# Side-chain choices for a minibinder against a phage tail fibre protein

The target, a phage tail fibre protein N-terminal domain-containing protein from Bacillota, or possibly one domain of it: MNENSVITKTRRRKLCMAASDPEKPLAVITHVAFGNGGVNGSGEPLVPLETQTALNSELARYEVESVTYPAETTARYAVTIPKDALVGEEISEAALVDSDGDVVAIKTMYPKKKDEDVSFTFEFDDEF

The starting design, a 94-residue minibinder: RLPLFDPETGEPAFSAGRGWYFTVFDGDGDQLGPRQPANKQPKDYRKAYRKALKKKPGLSDEEIEKILDQAEKDPDFLIKYLKEMKEIRKALDR

Structure prediction before any mutation:
Amino acid sequence: MNENSVITKTRRRKLCMAASDPEKPLAVITHVAFGNGGVNGSGEPLVPLETQTALNSELARYEVESVTYPAETTARYAVTIPKDALVGEEISEAALVDSDGDVVAIKTMYPKKKDEDVSFTFEFDDEF
Amino acid sequence: RLPLFDPETGEPAFSAGRGWYFTVFDGDGDQLGPRQPANKQPKDYRKAYRKALKKKPGLSDEEIEKILDQAEKDPDFLIKYLKEMKEIRKALDR
């Protein structure tokens, strides 16, 4: 289950600085990036690497449309790929992106082919 | 639930994989099916899809298994399944 997601070293570094340096506050999550590079040649999700600073093959980024708190220390980010976006693409990876533009978490998944007649709403729980 | 980092090992404790979901909406903005765990494998939907296909008249068990075999290889399996479930519900509600 956890082998398909990772917190990046960039995020770990930024958390360290935010906790210890009052002039380096933590940037908030603002976007989710989606890509089609999250699987191997057999269609199985790759294990993302904590050293990554980007998706393997980014297609687009979308602004977080809402943040909710399903638990005291869990933030849930919602984003939507509209019906006219990424048509024909096979989505297999996503990343949380902060206000500095840094990739802070990466997840891979079995491909989901985007159809022109549908929109996808993704929800990401960021648990602390 | 894991903390963000384990202070003893330094390993990441991010748990986004367990709370990673998606929901599909049609072109009119109507929800096509329930919210889905994003990391489910195509095979995890096979039993539910077989059950739905058995509600359709005119399909033999062999034909159903062939549909399911092809569907598991298809990247848009879930979308096809959700659209089919909508059509079956419409037929049953008449």

The site centres on target residues D117 to D125, where the binder's first strand and its flanking loops pair with the target through backbone hydrogen bonds. Binder residues W20, F22 and V24 rest against target F124, F122 and F120, respectively. Nearby lie the target's K107, M109, Y110 and K112.

All structures and outcomes here are model predictions, so experiments might show something different.

## 1. W20F

We need a binder at least as good as the starting design. Does W20F clear that bar?

Result: Yes, and it is predicted to surpass it. On the binder's first strand, phenylalanine keeps tryptophan's contacts with target A94, K107, M109 and F124, and adds F122. The smaller ring probably fits this largely nonpolar pocket better. W20F is carried forward.

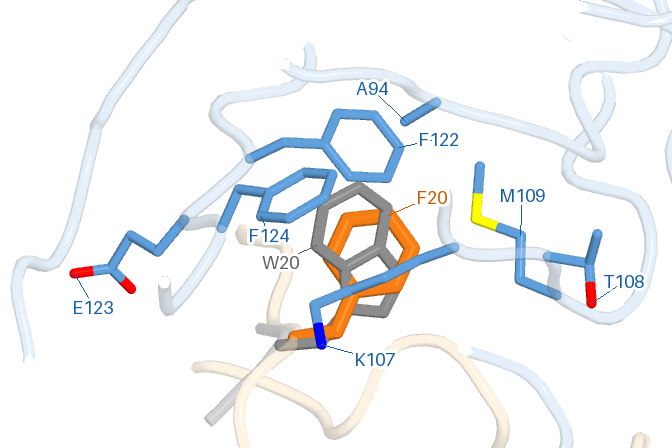
W20F among target A94, K107, M109, F122 and F124, with the old side chain gray, the new one orange and target residues blue. Each close-up shows one of several predicted models, with close polar atoms joined by dashes; the text follows the consensus of the predictions, so the two can differ.

## 2. F22L + N39I + D76N

How would you rate F22L + N39I + D76N as a change to binding?

Result: Most likely beneficial, by a large predicted margin. Strand residue 22 still sits against target K112, F120 and F122, loop residue 39 remains peripheral, and loop residue 76 still meets target K113. Leucine may fit more comfortably, but such similar contacts single out no replacement. All three are carried forward.

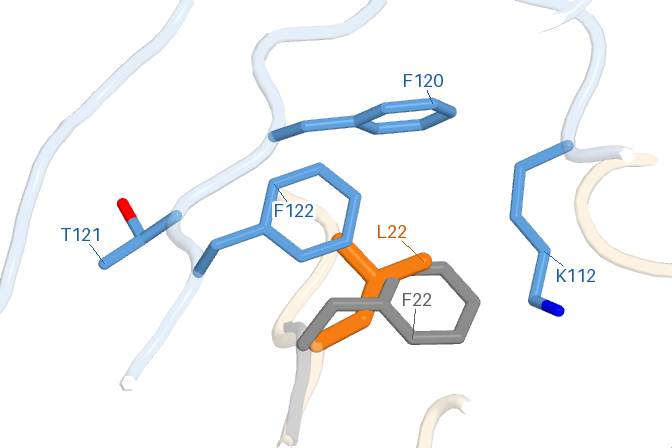
F22L beside target K112, F120 and F122.

## 3. F20W + L82P

Will F20W + L82P let the binder engage the target more strongly?

Result: No, far less strongly, according to the prediction. No reliable binding arrangement emerges. Tryptophan returns the less favored ring to the pocket. Binder L82 has no lasting target contact, but it lies in the third helix, which proline could disrupt.

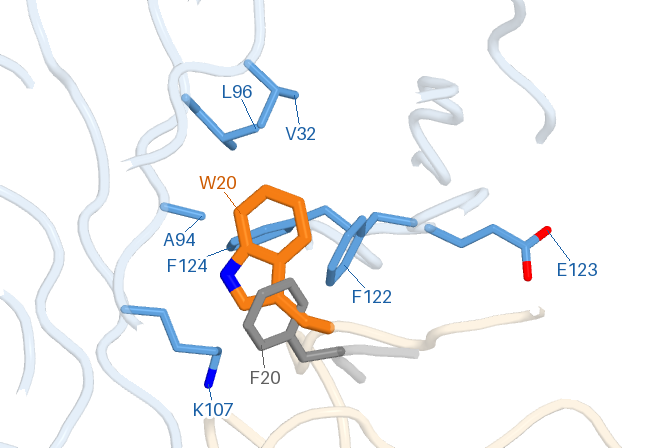
F20W among target A94, K107, F122 and F124.

## 4. A16Y + R18Q + R35Y

Does A16Y + R18Q + R35Y at least match the best design so far?

Result: No, it is predicted to fall far short. The candidate cannot be placed with confidence. Binder loop residues A16 and R18 only graze the target, whereas R35 forms a salt bridge with target E123. Tyrosine cannot supply that charge, which may contribute to the loss.

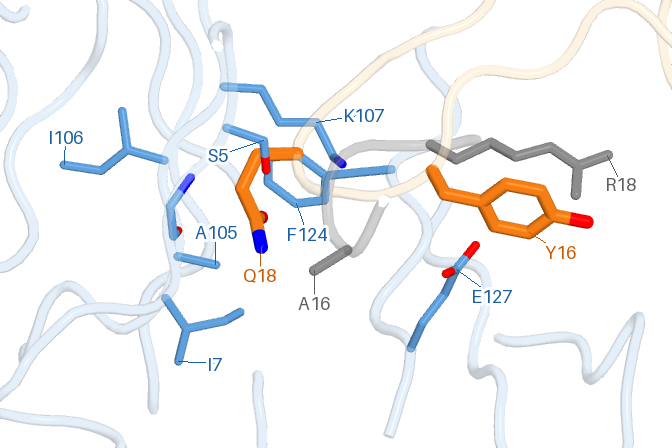
R18Q and A16Y, laid onto the earlier design's pose, near target I7, K107, F124 and E127.

## 5. G19S + F25V

What is your verdict on G19S + F25V?

Result: Most likely harmful, with a large predicted loss. Both positions keep their backbone hydrogen bonds, to target D125 and S119 respectively. Serine even adds a hydrogen bond to target K107 and leans on D125, so the contacts do not explain the decline.

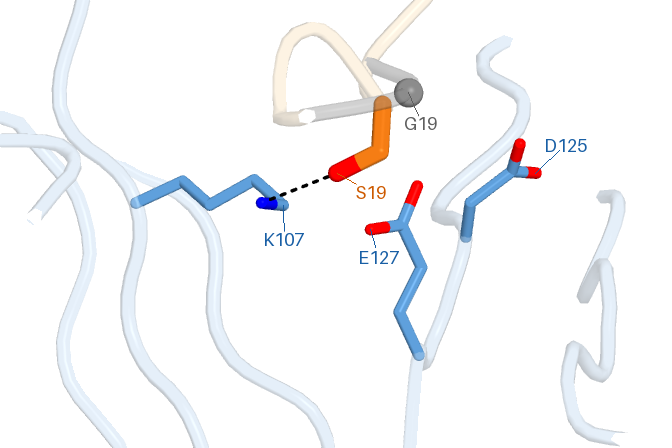
G19S beside target K107, D125 and E127.

## 6. F20V + Y21E + D26L

Will F20V + Y21E + D26L give a firmer hold?

Result: No, a far weaker one is predicted, and the binder's placement becomes uncertain. Valine probably underfills the pocket, and glutamate puts a negative charge where binder Y21 rests against the negative target E123. Binder D26, in a loop, only brushes the target. The three effects cannot be separated.

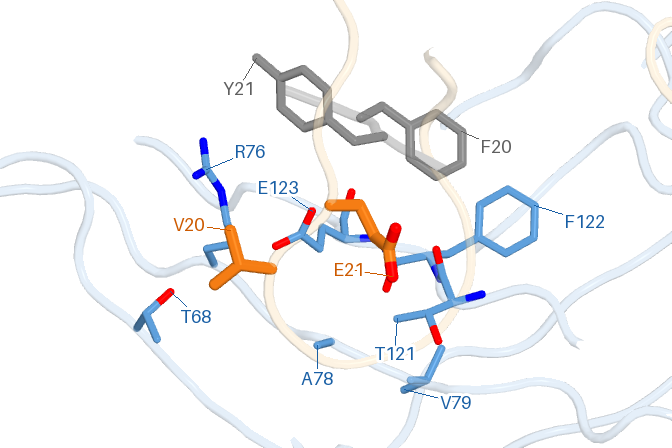
F20V and Y21E, laid onto the earlier design's pose, near target R76, F122 and E123.

## 7. A16I + T23I

Can A16I + T23I meet the standard of the best design so far?

Result: No, the prediction puts it far below. Binder loop residue 16 loses its faint contact with target D125, while strand residue 23 keeps its backbone hydrogen bond to target T121. Such small differences leave the large drop unexplained.

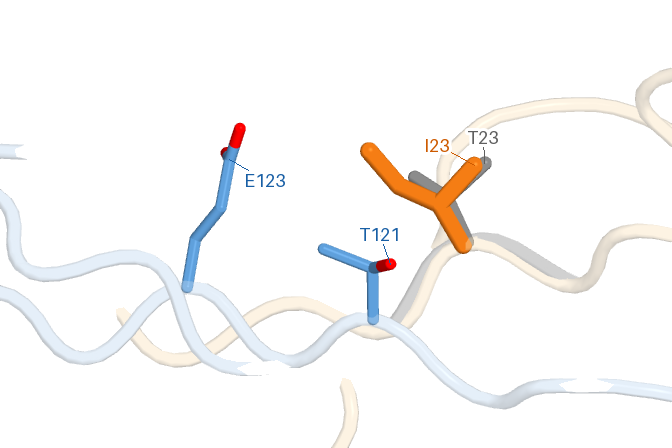
T23I beside target T121 and E123.

## 8. R18H + K40A

How should we rate R18H + K40A for binding?

Result: Most likely beneficial, the prediction says. Binder residue 18 shifts its light contact from target E127 to N2 and K107, and residue 40 loses its backbone hydrogen bond to target K112. Less positive charge in these loops may suit the nearby target lysines, though neither replacement is tested alone. Both are carried forward.

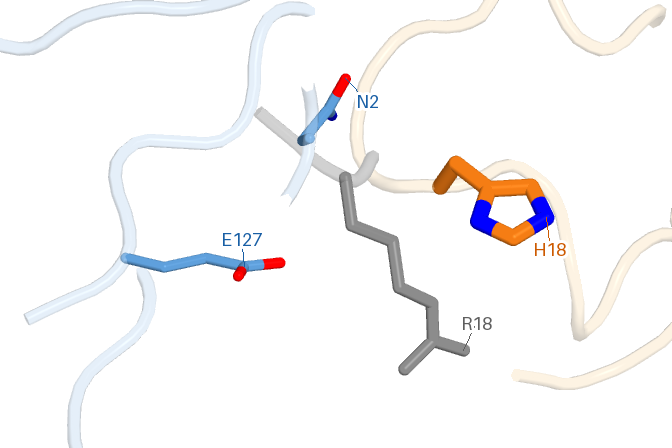
R18H near target N2 and E127.

## 9. A38D

Will A38D make the binder engage more strongly?

Result: No, much weaker binding is predicted. This loop residue keeps its backbone hydrogen bond to target K112, gains a salt bridge with K107 and presses against M109. Elsewhere, binder Y21 and L78 lose their packing against target R76 and K112. Burying a charge beside methionine may cost more than the salt bridge returns.

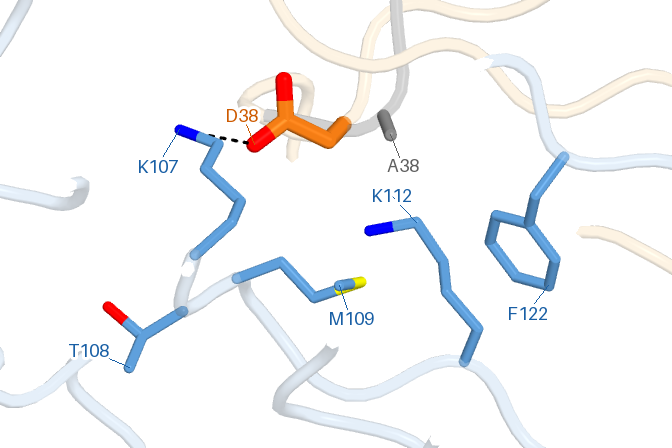
A38D among target K107, M109 and K112.

## 10. L22I

Does L22I clear the bar set by the best design so far?

Result: Yes, it roughly matches it in the prediction. Isoleucine meets the same target residues, K112, F120 and F122, suggesting that this patch accepts either branching pattern in a medium-sized nonpolar side chain. With no clear gain, leucine stays.

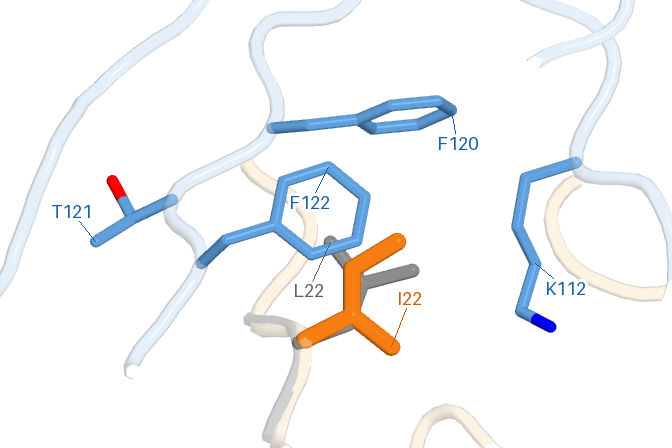
L22I beside target K112, F120 and F122.

## 11. F20E

How would you judge F20E as a change to binding?

Result: Most likely harmful, by the prediction. Glutamate forms a salt bridge with target K107 and still touches F124, but gives up A94, M109 and F122. A charge pair apparently cannot make up for the ring's nonpolar packing.

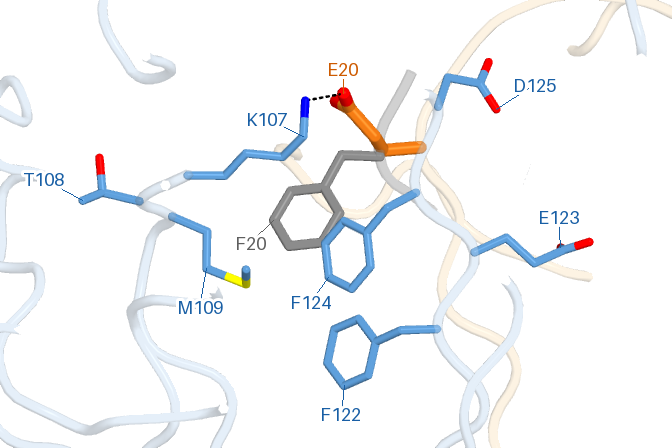
F20E among target K107, M109, F122 and F124.

## 12. L22I + L78E

Will L22I + L78E tighten the binder's hold?

Result: No, it is predicted to loosen it greatly. Binder E78, in the third helix, gains a salt bridge with target K112, while residue 22 loses contact with that lysine and binder I79 leaves target V118. Since L22I alone is about neutral, suspicion falls on L78E or the combination. Leucine may better suit the lysine's nonpolar stem.

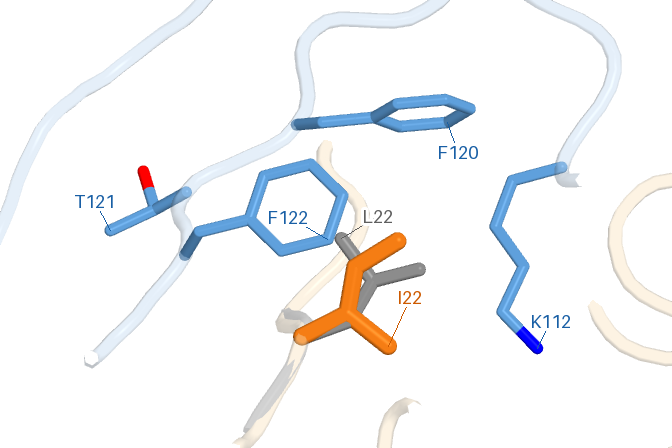
L22I with target K112, F120 and F122.

## 13. N76W

Is the N76W candidate at least as good as the best design so far?

Result: Yes, the two are predicted to be about level. Tryptophan extends this loop's contact from target K113 to K114 and D115, while binder P75 loses its packing against target E90. The added bulk brings no evident advantage, so asparagine stays.

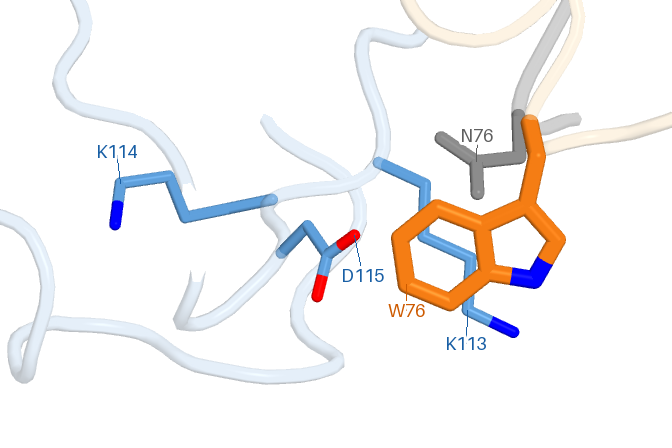
N76W beside target K113, K114 and D115.

## 14. G19F + L22S + I79Q

What rating would you give G19F + L22S + I79Q?

Result: Most likely harmful, with a steep predicted decline. No dependable complex emerges. Polar side chains replace binder L22 and I79, which both cover target F120, and a bulky ring replaces a loop glycine. Any of these could contribute.

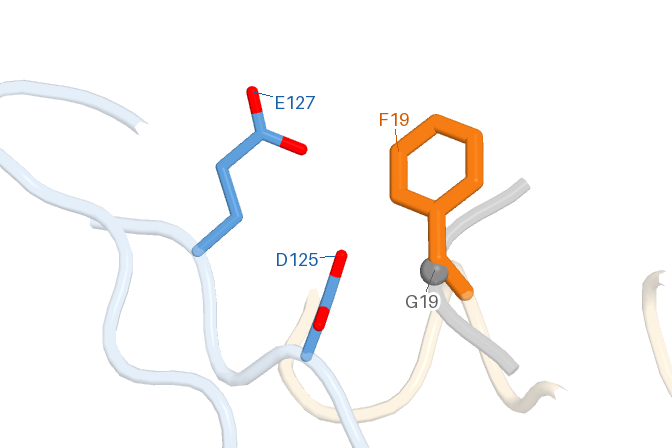
G19F near target D125 and E127.

## 15. A38I + L78E

Will A38I + L78E strengthen the interaction?

Result: No, it is expected to be far weaker, and the binder finds no convincing position. Isoleucine may crowd the loop where the backbone of binder A38 bonds to target K112, while glutamate replaces the leucine resting on that same lysine. Their separate contributions are unknown.

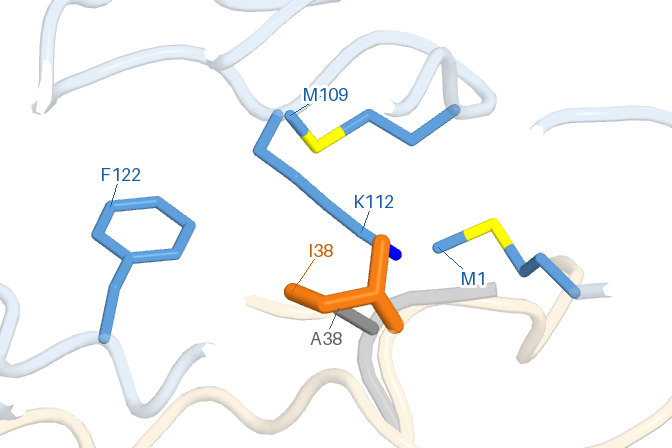
A38I near target M109, K112 and F122.

## 16. G19Q

Does G19Q measure up to the best design so far?

Result: No, it is predicted to fall short. The backbone hydrogen bond to target D125 survives, so the contacts offer no explanation. Every candidate replacing this glycine fares worse, which suggests that the loop entering the strand benefits from its small size or flexibility.

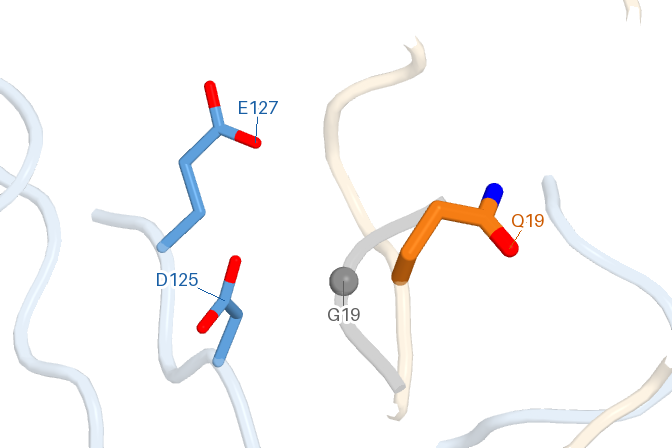
G19Q beside target D125 and E127.

## 17. L22Y + D26K

How does L22Y + D26K rate as a change to binding?

Result: Most likely harmful, by a wide predicted margin. Tyrosine still meets target K112, F120 and F122, and the new loop lysine only skims target D117. Binder Y21 and L78 lose packing contacts, while binder D28 and A38 gain others. The larger, hydroxyl-bearing ring may shift the interface, although D26K could share responsibility.

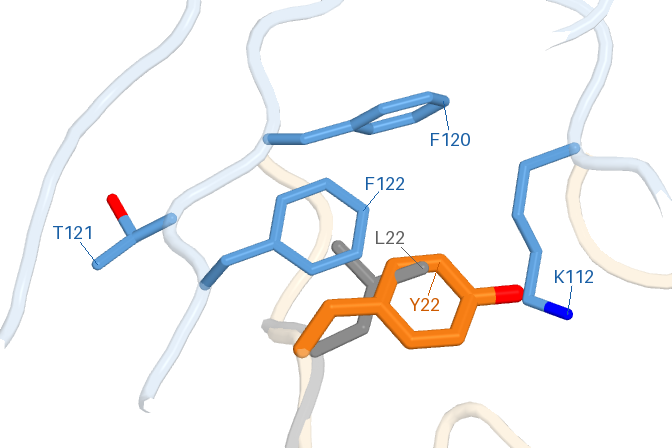
L22Y among target K112, F120 and F122.

## 18. G27R + I39V

Will G27R + I39V let the binder grip more strongly?

Result: No, about as strongly, in the prediction. Arginine preserves the loop's backbone hydrogen bonds to target K83 and D117 and adds a salt bridge with D117. Binder residue 39 stays peripheral. Competition from water may limit the new charge pair's value. Neither replacement is kept.

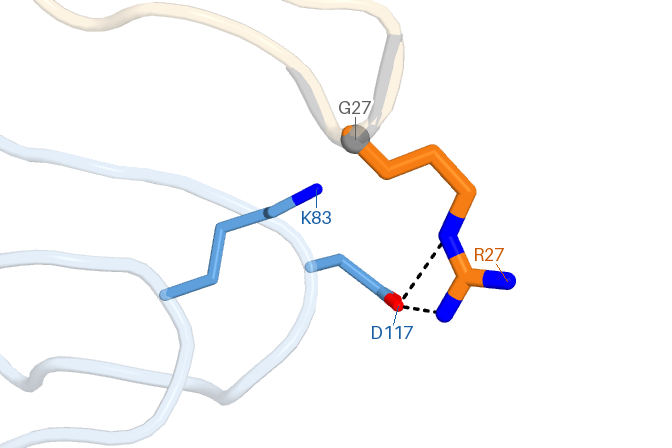
G27R beside target K83 and D117.

## The overall best design

Candidate 8 carries R18H + W20F + F22L + N39I + K40A + D76N. It is predicted to bind far better than the start, with a confidently modelled interface.

Its sequence: RLPLFDPETGEPAFSAGHGFYLTVFDGDGDQLGPRQPAIAQPKDYRKAYRKALKKKPGLSDEEIEKILDQAEKDPNFLIKYLKEMKEIRKALDR

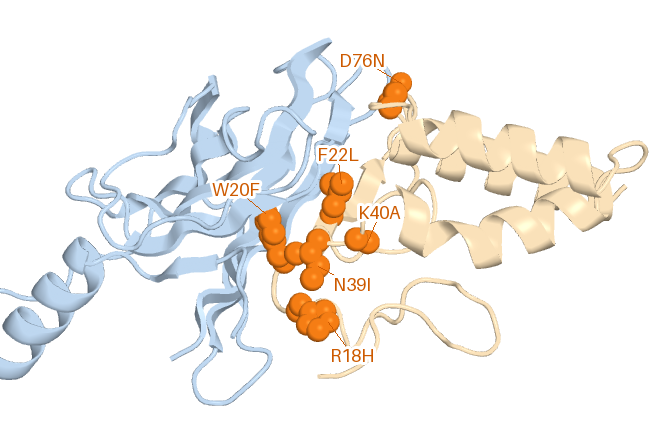
The whole final complex, with the target pale blue, the binder pale orange and side chains that differ from the start as orange spheres.

## What does this target want from a binder?

The predictions favor a paired backbone, with binder positions 19, 21, 23, 25 and 27 hydrogen bonded along target D125 to D117. Between them, nonpolar side chains cover the target's phenylalanines: phenylalanine rather than tryptophan at 20, leucine or isoleucine at 22, and valine, never varied here, at 24. Binder L78 and I79 extend this packing from the third helix.

Around that core, the predictions favor keeping binder G19 and A38 small, and prefer H18 with A40 to the original positive pair. The best design also retains binder R35 against target E123 and binder Q41 against target Y110. Binder positions 27, 39 and 76 appear more tolerant.

The predictions argue against acidic side chains at binder positions 20, 38 and probably 78, even though each can reach a target lysine. At this site, they favor well-fitted nonpolar packing over an extra salt bridge.